# Nanobody design against a ribosomal subunit interface protein

The target is the ribosomal subunit interface protein from Candidatus Paceibacterota.

Target sequence: MNILVHAKNGEATKALRSFIKNQIKKVEKLGVPIRQVQVFLENIARKDSDPHRASVVVDVEVAGKKKVSVRSRAYDLYQAVVDASQDVLRQVRKQKEKNLTNTRKQQREIFRETEE

Starting nanobody, numbered sequentially along the chain: QVQLQESGGGLVQAGGSLRLSCAASGGTDDLYIMAWFRQAPGKAREFAAGIYVPDGRTDYEDSVKGRFTISRDNAKNTMYLQMNSLKPEDTAVYYCAAIKFGKGPGIRELEEYDYWGKGTQVTVSS

Computed backbone of the complex, before any changes:
Amino acid sequence: MNILVHAKNGEATKALRSFIKNQIKKVEKLGVPIRQVQVFLENIARKDSDPHRASVVVDVEVAGKKKVSVRSRAYDLYQAVVDASQDVLRQVRKQKEKNLTNTRKQQREIFRETEE
Amino acid sequence: QVQLQESGGGLVQAGGSLRLSCAASGGTDDLYIMAWFRQAPGKAREFAAGIYVPDGRTDYEDSVKGRFTISRDNAKNTMYLQMNSLKPEDTAVYYCAAIKFGKGPGIRELEEYDYWGKGTQVTVSS
């Protein structure tokens, strides 16, 4: 799995990059064929008390499926990464489960048409 | 879910040293901040020192700065407070506390901390 981390002004430290990779590994455990994950980091120049001054966008490319893209804003980049990874995990899981449901419906429809 | 266990408190003469430990167990994978609060007799519980778990940044209340050192062993999920040059004013019950990700921004804000130890008494005699 290829993980690319993009940060304005080079603000992605070794600690933050390692943290991001560990959070994104949870999505890999879903067993879907992920081609690439891109993570975009931004600190907005605001007061430290602003609960939305950090922004993270995570784009996940799954082979043969629509790209999953999420944005989270939080107090700092670590919190925003956690929020975004949880949202990605939820959306990729939904995408996987929706595909299984549609396959079952298609199989039932084919079976009913052949019984006549 | 997260359980915090303090140790290392006791009686010590002014000028002495103590090292407090706080072992964290349970759901520790998403800890964001760990901190020490203290409560002197007849006073409110107040922030003493804190550490951001992901990157090790620290924060100290002014009266302990330069005398106390907070640290954390990530492999053991254990936080430490090395207390040097102790003064009678440092006499208090010391509480270990933690925040998981998903809370507000305040490392010093008592109401942001959801997980607390039972506390350990530190007594500094003249």
């Amino acid at each position: 799995m290829n993980i690319l981390v993009h940060a304005k002004n080079g603000e992605a430290t070794k600690a933050l990059r390692s943290f991001i990779k560990n959070q994104i590994k949870k999505v890999e455990k879903l067993g879907v064929p992920i081609r690439q994950v891109q993570v975009f980091l931004e600190n907005i120049a605001r007061k430290d008390s602003d609960p939305h001054r950090a922004s993270v966008v995570v784009d996940v490319e799954v082979a043969g499926k629509k790209k999953v893209s999420v944005r989270s804003r939080a107090y700092d980049l670590y919190q925003a990464v956690v929020d975004a990874s949880q949202d990605v995990l939820r959306q990729v899981r939904k995408q996987k489960e929706k595909n299984l449901t549609n396959t079952r419906k298609q199989q039932r429809e084919i079976f009913r048409e052949t019984e006549e | 879910q997260v359980q915090l266990q303090e140790s290392g408190g006791g009686l010590v003469q002014a000028g002495g040293s103590l090292r407090l430990s706080c072992a964290a167990s349970g759901g520790t994978d998403d800890l964001y901040i760990m901190a020490w609060f203290r409560q002197a007799p007849g006073k409110a519980r107040e922030f003493a020192a804190g550490i951001y778990v992901p990157d090790g940044r620290t924060d100290y209340e002014d009266s302990v700065k330069g005398r106390f050192t907070i640290s954390r062993d990530n492999a053991k999920n254990t936080m430490y407070l090395q207390m040097n040059s102790l003064k009678p004013e440092d006499t208090a019950v010391y509480y270990c506390a933690a925040i998981k990700f998903g809370k507000g921004p305040g490392i010093r804000e008592l109401e942001e901390y959801d997980y607390w130890g039972k506390g350990t008494q530190v007594t500094v005699s003249s």

All structures and binding outcomes here come from computational prediction, not from measurement.

## Step 1: D30N + I107W

Nanobody residues D30 in CDR1 and I107 in CDR3 have no assignable contacts, because the starting design cannot be reliably placed on the target. With both mutations, predicted binding is weaker. The variant's placement is also uncertain, so contacts offer no explanation.

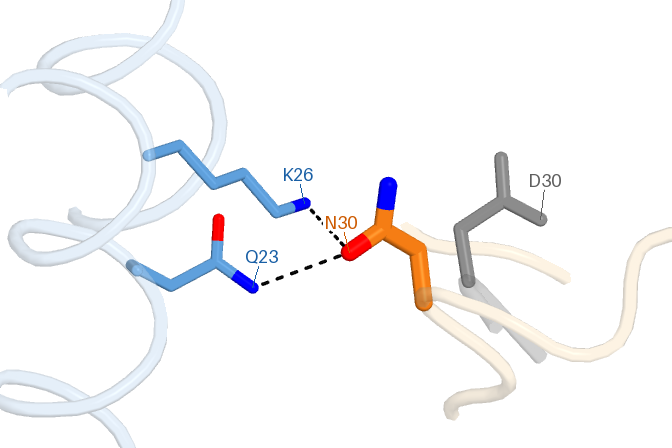
D30N near target Q23 and K26, with the old side chain gray, the new one orange and target residues blue. Throughout, dashed lines are the polar contacts of just the one model drawn; the text follows the consensus of the predictions, so the two can differ.

## Step 2: G102L

Leucine replaces a CDR3 glycine whose partners are unknown. The variant underperforms the start in silico. It finds no dependable binding mode, leaving open whether added bulk or lost flexibility matters.

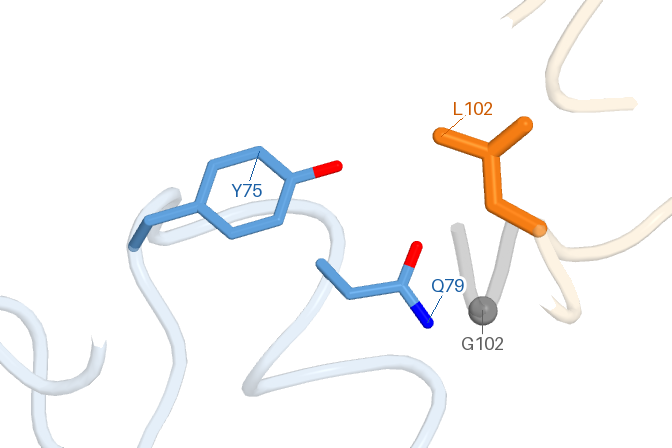
G102L with target Y75 and Q79.

## Step 3: P54K + P105V

Prolines in CDR2 and CDR3, neither with established contacts, are replaced together. The result is a predicted loss. The pose remains unresolved, though removing two backbone-restraining rings could loosen the loops.

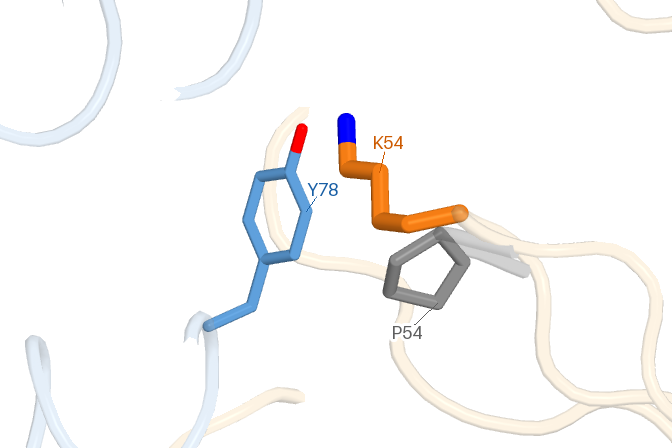
P54K with target Y78, the old binder overlaid on the new pose.

## Step 4: F101D

An aromatic CDR3 residue with no known partner becomes a small acid. This variant is predicted to bind more weakly. Its position is unreliable too, so a cost from losing hydrophobic surface is only a guess.

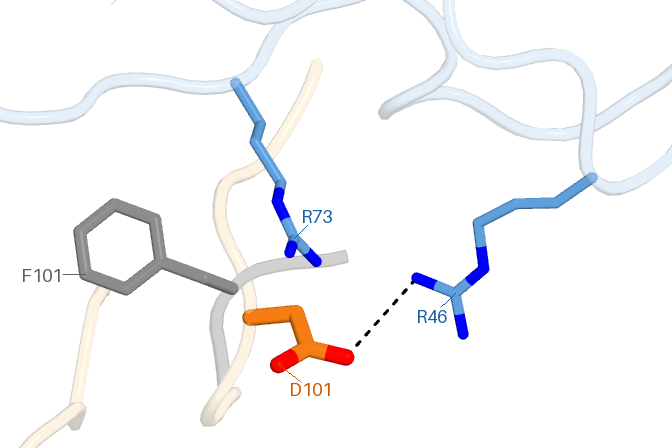
F101D with target R46 and R73, the old binder overlaid on the new pose.

## Step 5: D30N + Y52F

D30 loses its charge and Y52 in CDR2 its hydroxyl; neither has defined contacts beforehand. Predicted binding is about unchanged, and the start remains the running best. Neither N30 nor F52 touches the target consistently.

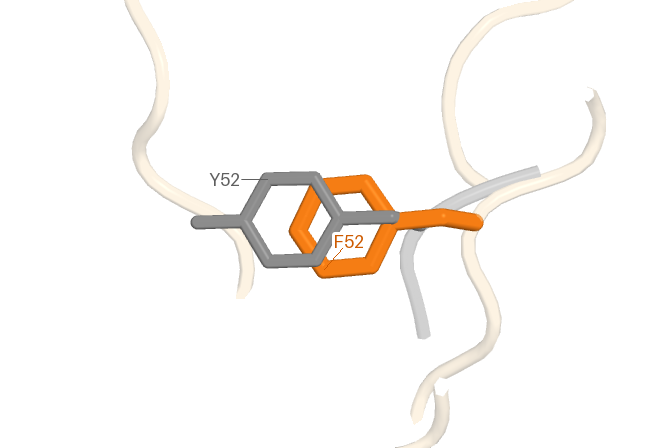
Y52F, with no target residue close enough to draw.

## Step 6: P54Q + R57W

These mutations replace two CDR2 residues whose partners are undetermined. The pair is predicted to be damaging. The model again fails to settle on a pose, so the cause is unclear.

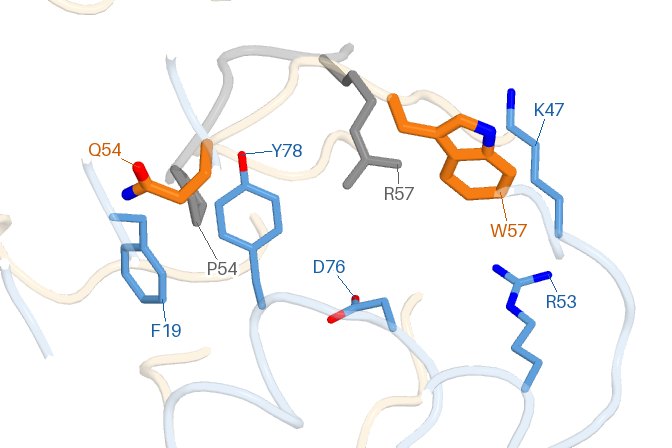
R57W and P54Q with target F19, K47, R53, D76 and Y78.

## Step 7: Y32R + Y52F

Two tyrosines without assigned contacts change, one in CDR1 and one in CDR2. Predicted binding is stronger, and both mutations enter the running best.

The nanobody now has a defined position. F52 rests against Y78 on a target helix, while R32 grazes target Y75 and Q79. Contact between aromatic rings plausibly helps, but neither mutation can take sole credit, and Y52F brought no gain alongside D30N.

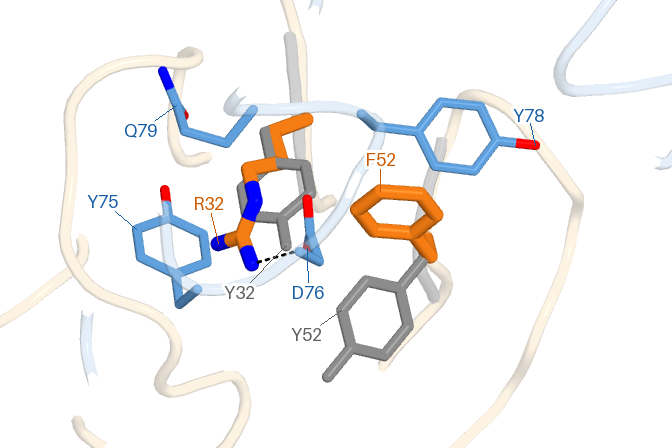
Y32R and Y52F with target Y75, D76, Y78 and Q79.

## Step 8: F52E

F52, which lies against target Y78, becomes glutamate. Predicted binding is far weaker. The pose is no longer reliable, probably because a charged side chain is a poor substitute for a ring covering the tyrosine's face.

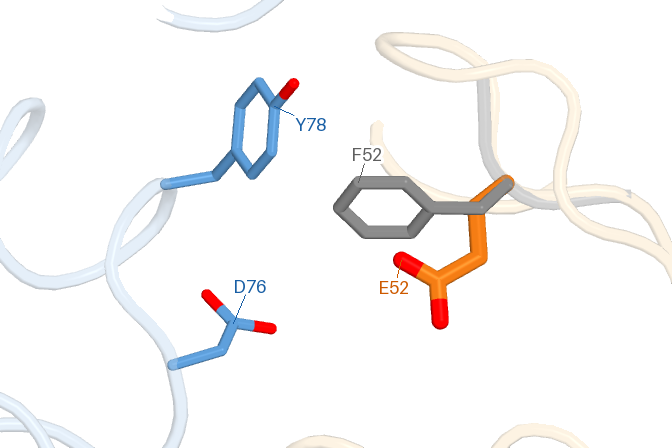
F52E with target D76 and Y78, overlaid on the earlier design's pose.

## Step 9: P54F + P105V

In the running best, P54 sits against target F19 and Y78, and P105 against Y75 in a target loop. Replacing both gives a predicted loss. The binding mode becomes uncertain although both replacements are hydrophobic. Proline's compact shape or rigidity may matter, but the two sites cannot be separated here.

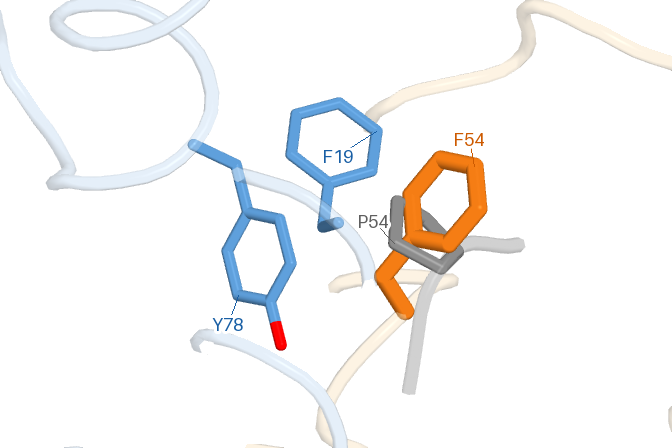
P54F with target F19 and Y78.

## Step 10: I107W

I107 in CDR3, which makes no lasting contact with the target, becomes tryptophan. The variant outperforms the running best by a wide margin in silico, and W107 is kept.

W107 has no consistent target contact either. Elsewhere, nanobody D30 gains a salt bridge to target K26, and nanobody D55 stops packing against Y78. The effect appears indirect, perhaps through the larger ring supporting the CDR3 conformation. The same mutation was part of a losing pair in step 1, so context seems to matter.

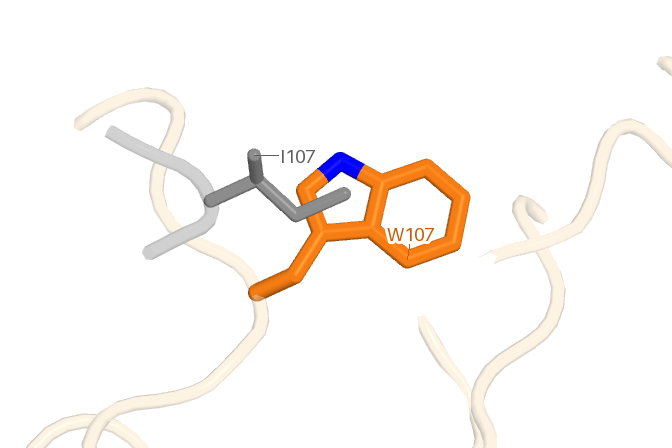
I107W, with no target residue close enough to draw.

## Step 11: P105A

Alanine replaces the proline that leans on target Y75. A large predicted loss follows, and the model can no longer place the nanobody reliably. Proline probably supplies both a surface for the tyrosine and a restraint on CDR3, consistent with the losses in both pairs containing P105V.

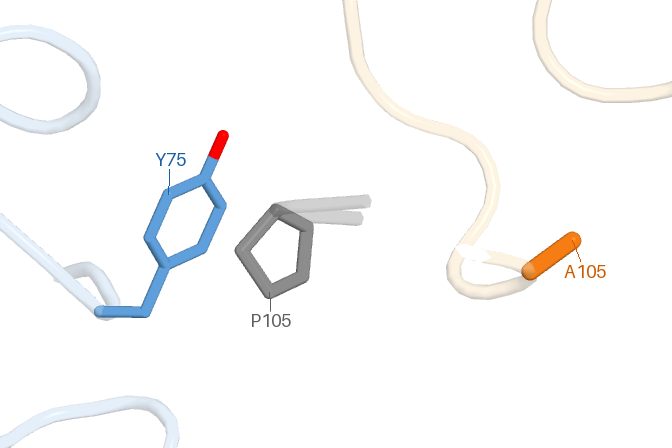
P105A with target Y75, overlaid on the earlier design's pose.

## Step 12: D30N

D30, salt-bridged to target K26, becomes its neutral amide counterpart. The variant is predicted to bind more tightly and becomes the running best.

N30 hydrogen-bonds to both Q23 and K26 on a target helix. An amide can donate as well as accept hydrogen bonds, which may suit this pair, while neighboring nanobody D29 supplies a salt bridge to K26. D30N appeared without a gain in steps 1 and 5, so its benefit may require an established pose.

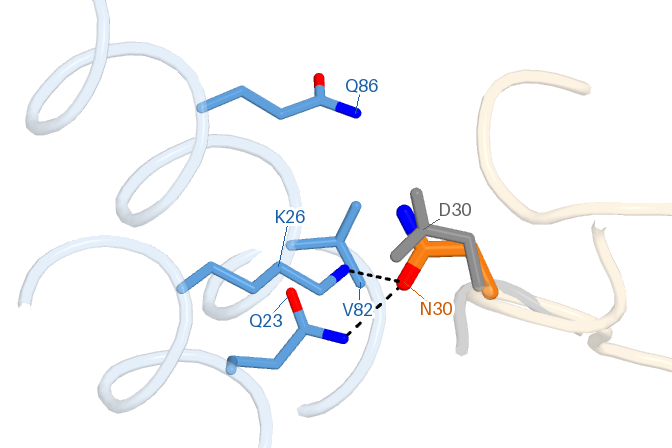
D30N with target Q23, K26, V82 and Q86.

## Step 13: R57S + F101I

R57 only skims target D76, whereas F101 nestles among target F19, Y78, Q79 and V82. The double mutant is predicted to bind much more weakly. Its placement becomes doubtful. Isoleucine may fail to fill the space of the phenyl ring, though losing the arginine could also contribute.

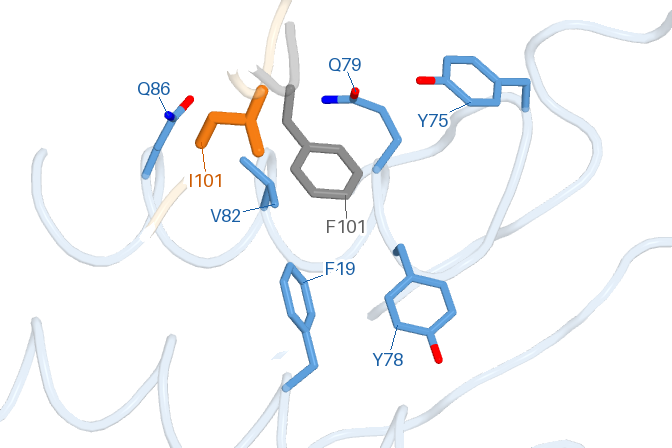
F101I with target F19, Y75, Y78, Q79, V82 and Q86, overlaid on the earlier design's pose.

## Step 14: R32A + G104Y

R32 in CDR1 and G104 in CDR3 each brush target Y75. Together, the mutations are predicted to be severely damaging. Y104 packs against Y75, while A32 has no persistent contact. The added aromatic contact does not explain the loss; the loop may need glycine's flexibility, or R32 may matter more than its light touch suggests.

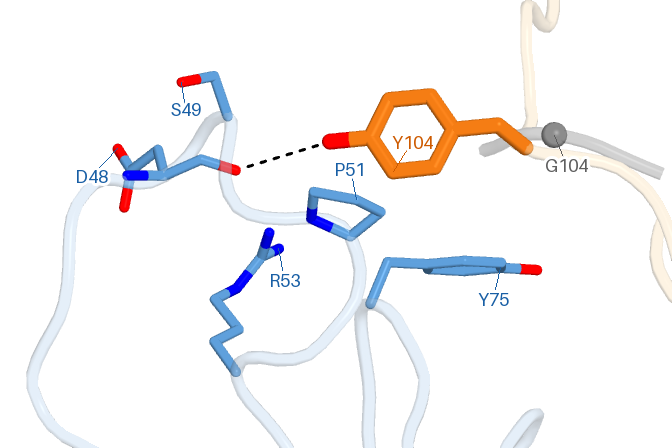
G104Y with target D48, S49, P51, R53 and Y75.

## Step 15: R32K + R57L

Both arginines sit at the interface's edge, R32 just reaching target Y75 and R57 just reaching D76. Predicted binding is much weaker with the pair replaced, and no trustworthy pose remains. Such slight contacts hardly explain this. Arginine's shape at 32 or positive charge near D76 might matter, but neither is isolated.

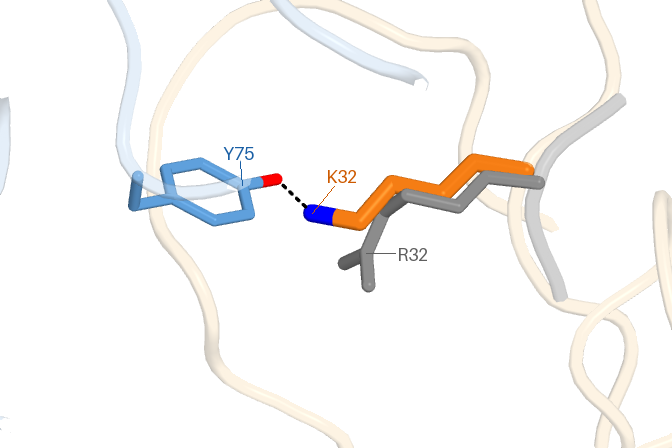
R32K with target Y75.

## Step 16: F52L

Leucine replaces the ring that meets target Y78. The variant falls far behind the running best in silico, and its position is unresolved. Taken with F52E, this suggests that hydrophobicity alone is insufficient and that the site prefers a flat aromatic surface.

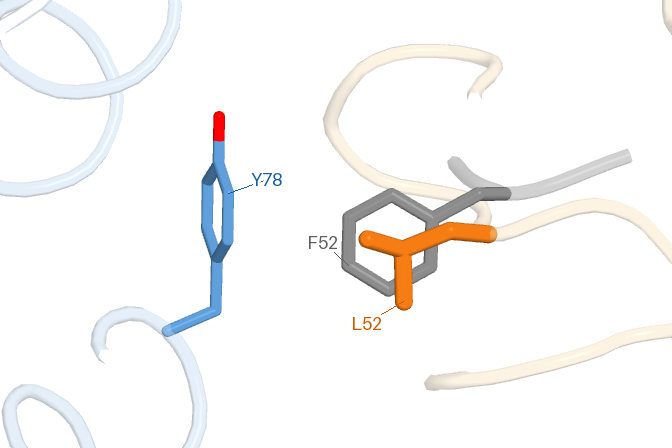
F52L with target Y78.

## Step 17: F101I + K103R

F101 contacts target F19, Y78, Q79 and V82, and K103 hydrogen-bonds to Y75 through the backbone. Changing both brings a large predicted loss, with no dependable pose. K103R preserves charge and backbone, so F101I, shared with step 13, is the likelier cause, although it is never tested alone.

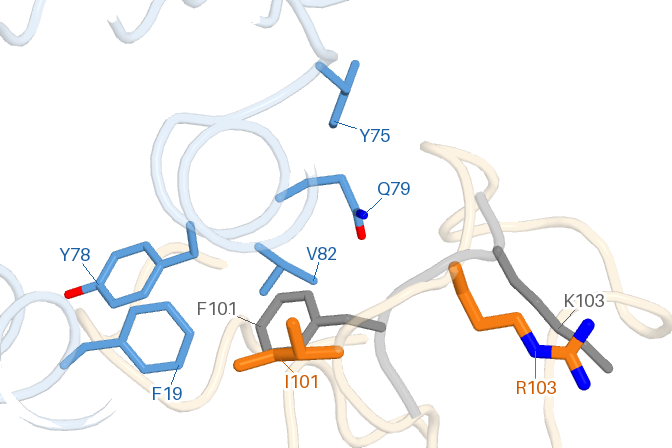
F101I and K103R with target F19, Y75, Y78, Q79 and V82.

## The final design

The overall best is the design from step 12, carrying D30N + Y32R + Y52F + I107W. It has a confidently modelled interface and is predicted to bind far more tightly than the start.

Final sequence: QVQLQESGGGLVQAGGSLRLSCAASGGTDNLRIMAWFRQAPGKAREFAAGIFVPDGRTDYEDSVKGRFTISRDNAKNTMYLQMNSLKPEDTAVYYCAAIKFGKGPGWRELEEYDYWGKGTQVTVSS

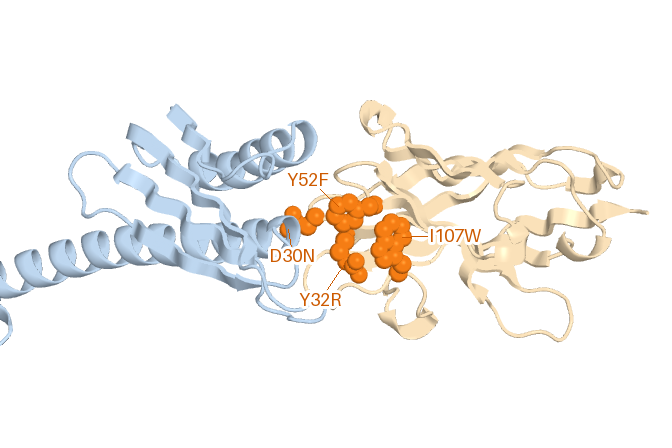
The whole final complex, with the target pale blue, the binder pale orange and side chains that differ from the start as orange spheres.

## What this target wants from a binder

The predictions favor rings against the target's aromatic surface. Nanobody F52 and P54 cover target Y78, with P54 also reaching F19. F101 lies among F19, Y78, Q79 and V82, and P105 meets Y75. Single mutations support phenylalanine at 52 and proline at 105 most directly; the case for P54 and F101 rests on paired mutations or uncertain poses.

Around this core, the models favor polar partners: an acid at nanobody position 29 for target K26, and an amide at 30 for Q23 and K26. Backbone hydrogen bonds link nanobody G102 to target Q79 and K103 to Y75, which argues for preserving the shape of CDR3. Tryptophan is favored at 107 despite lacking steady target contact.

The predictions discourage charged or aliphatic replacements for the phenylalanines, removal of the prolines and, more tentatively, bulky residues at G102 or G104. They also favor keeping R32 and R57, since every pair that replaces either arginine is predicted to bind more weakly.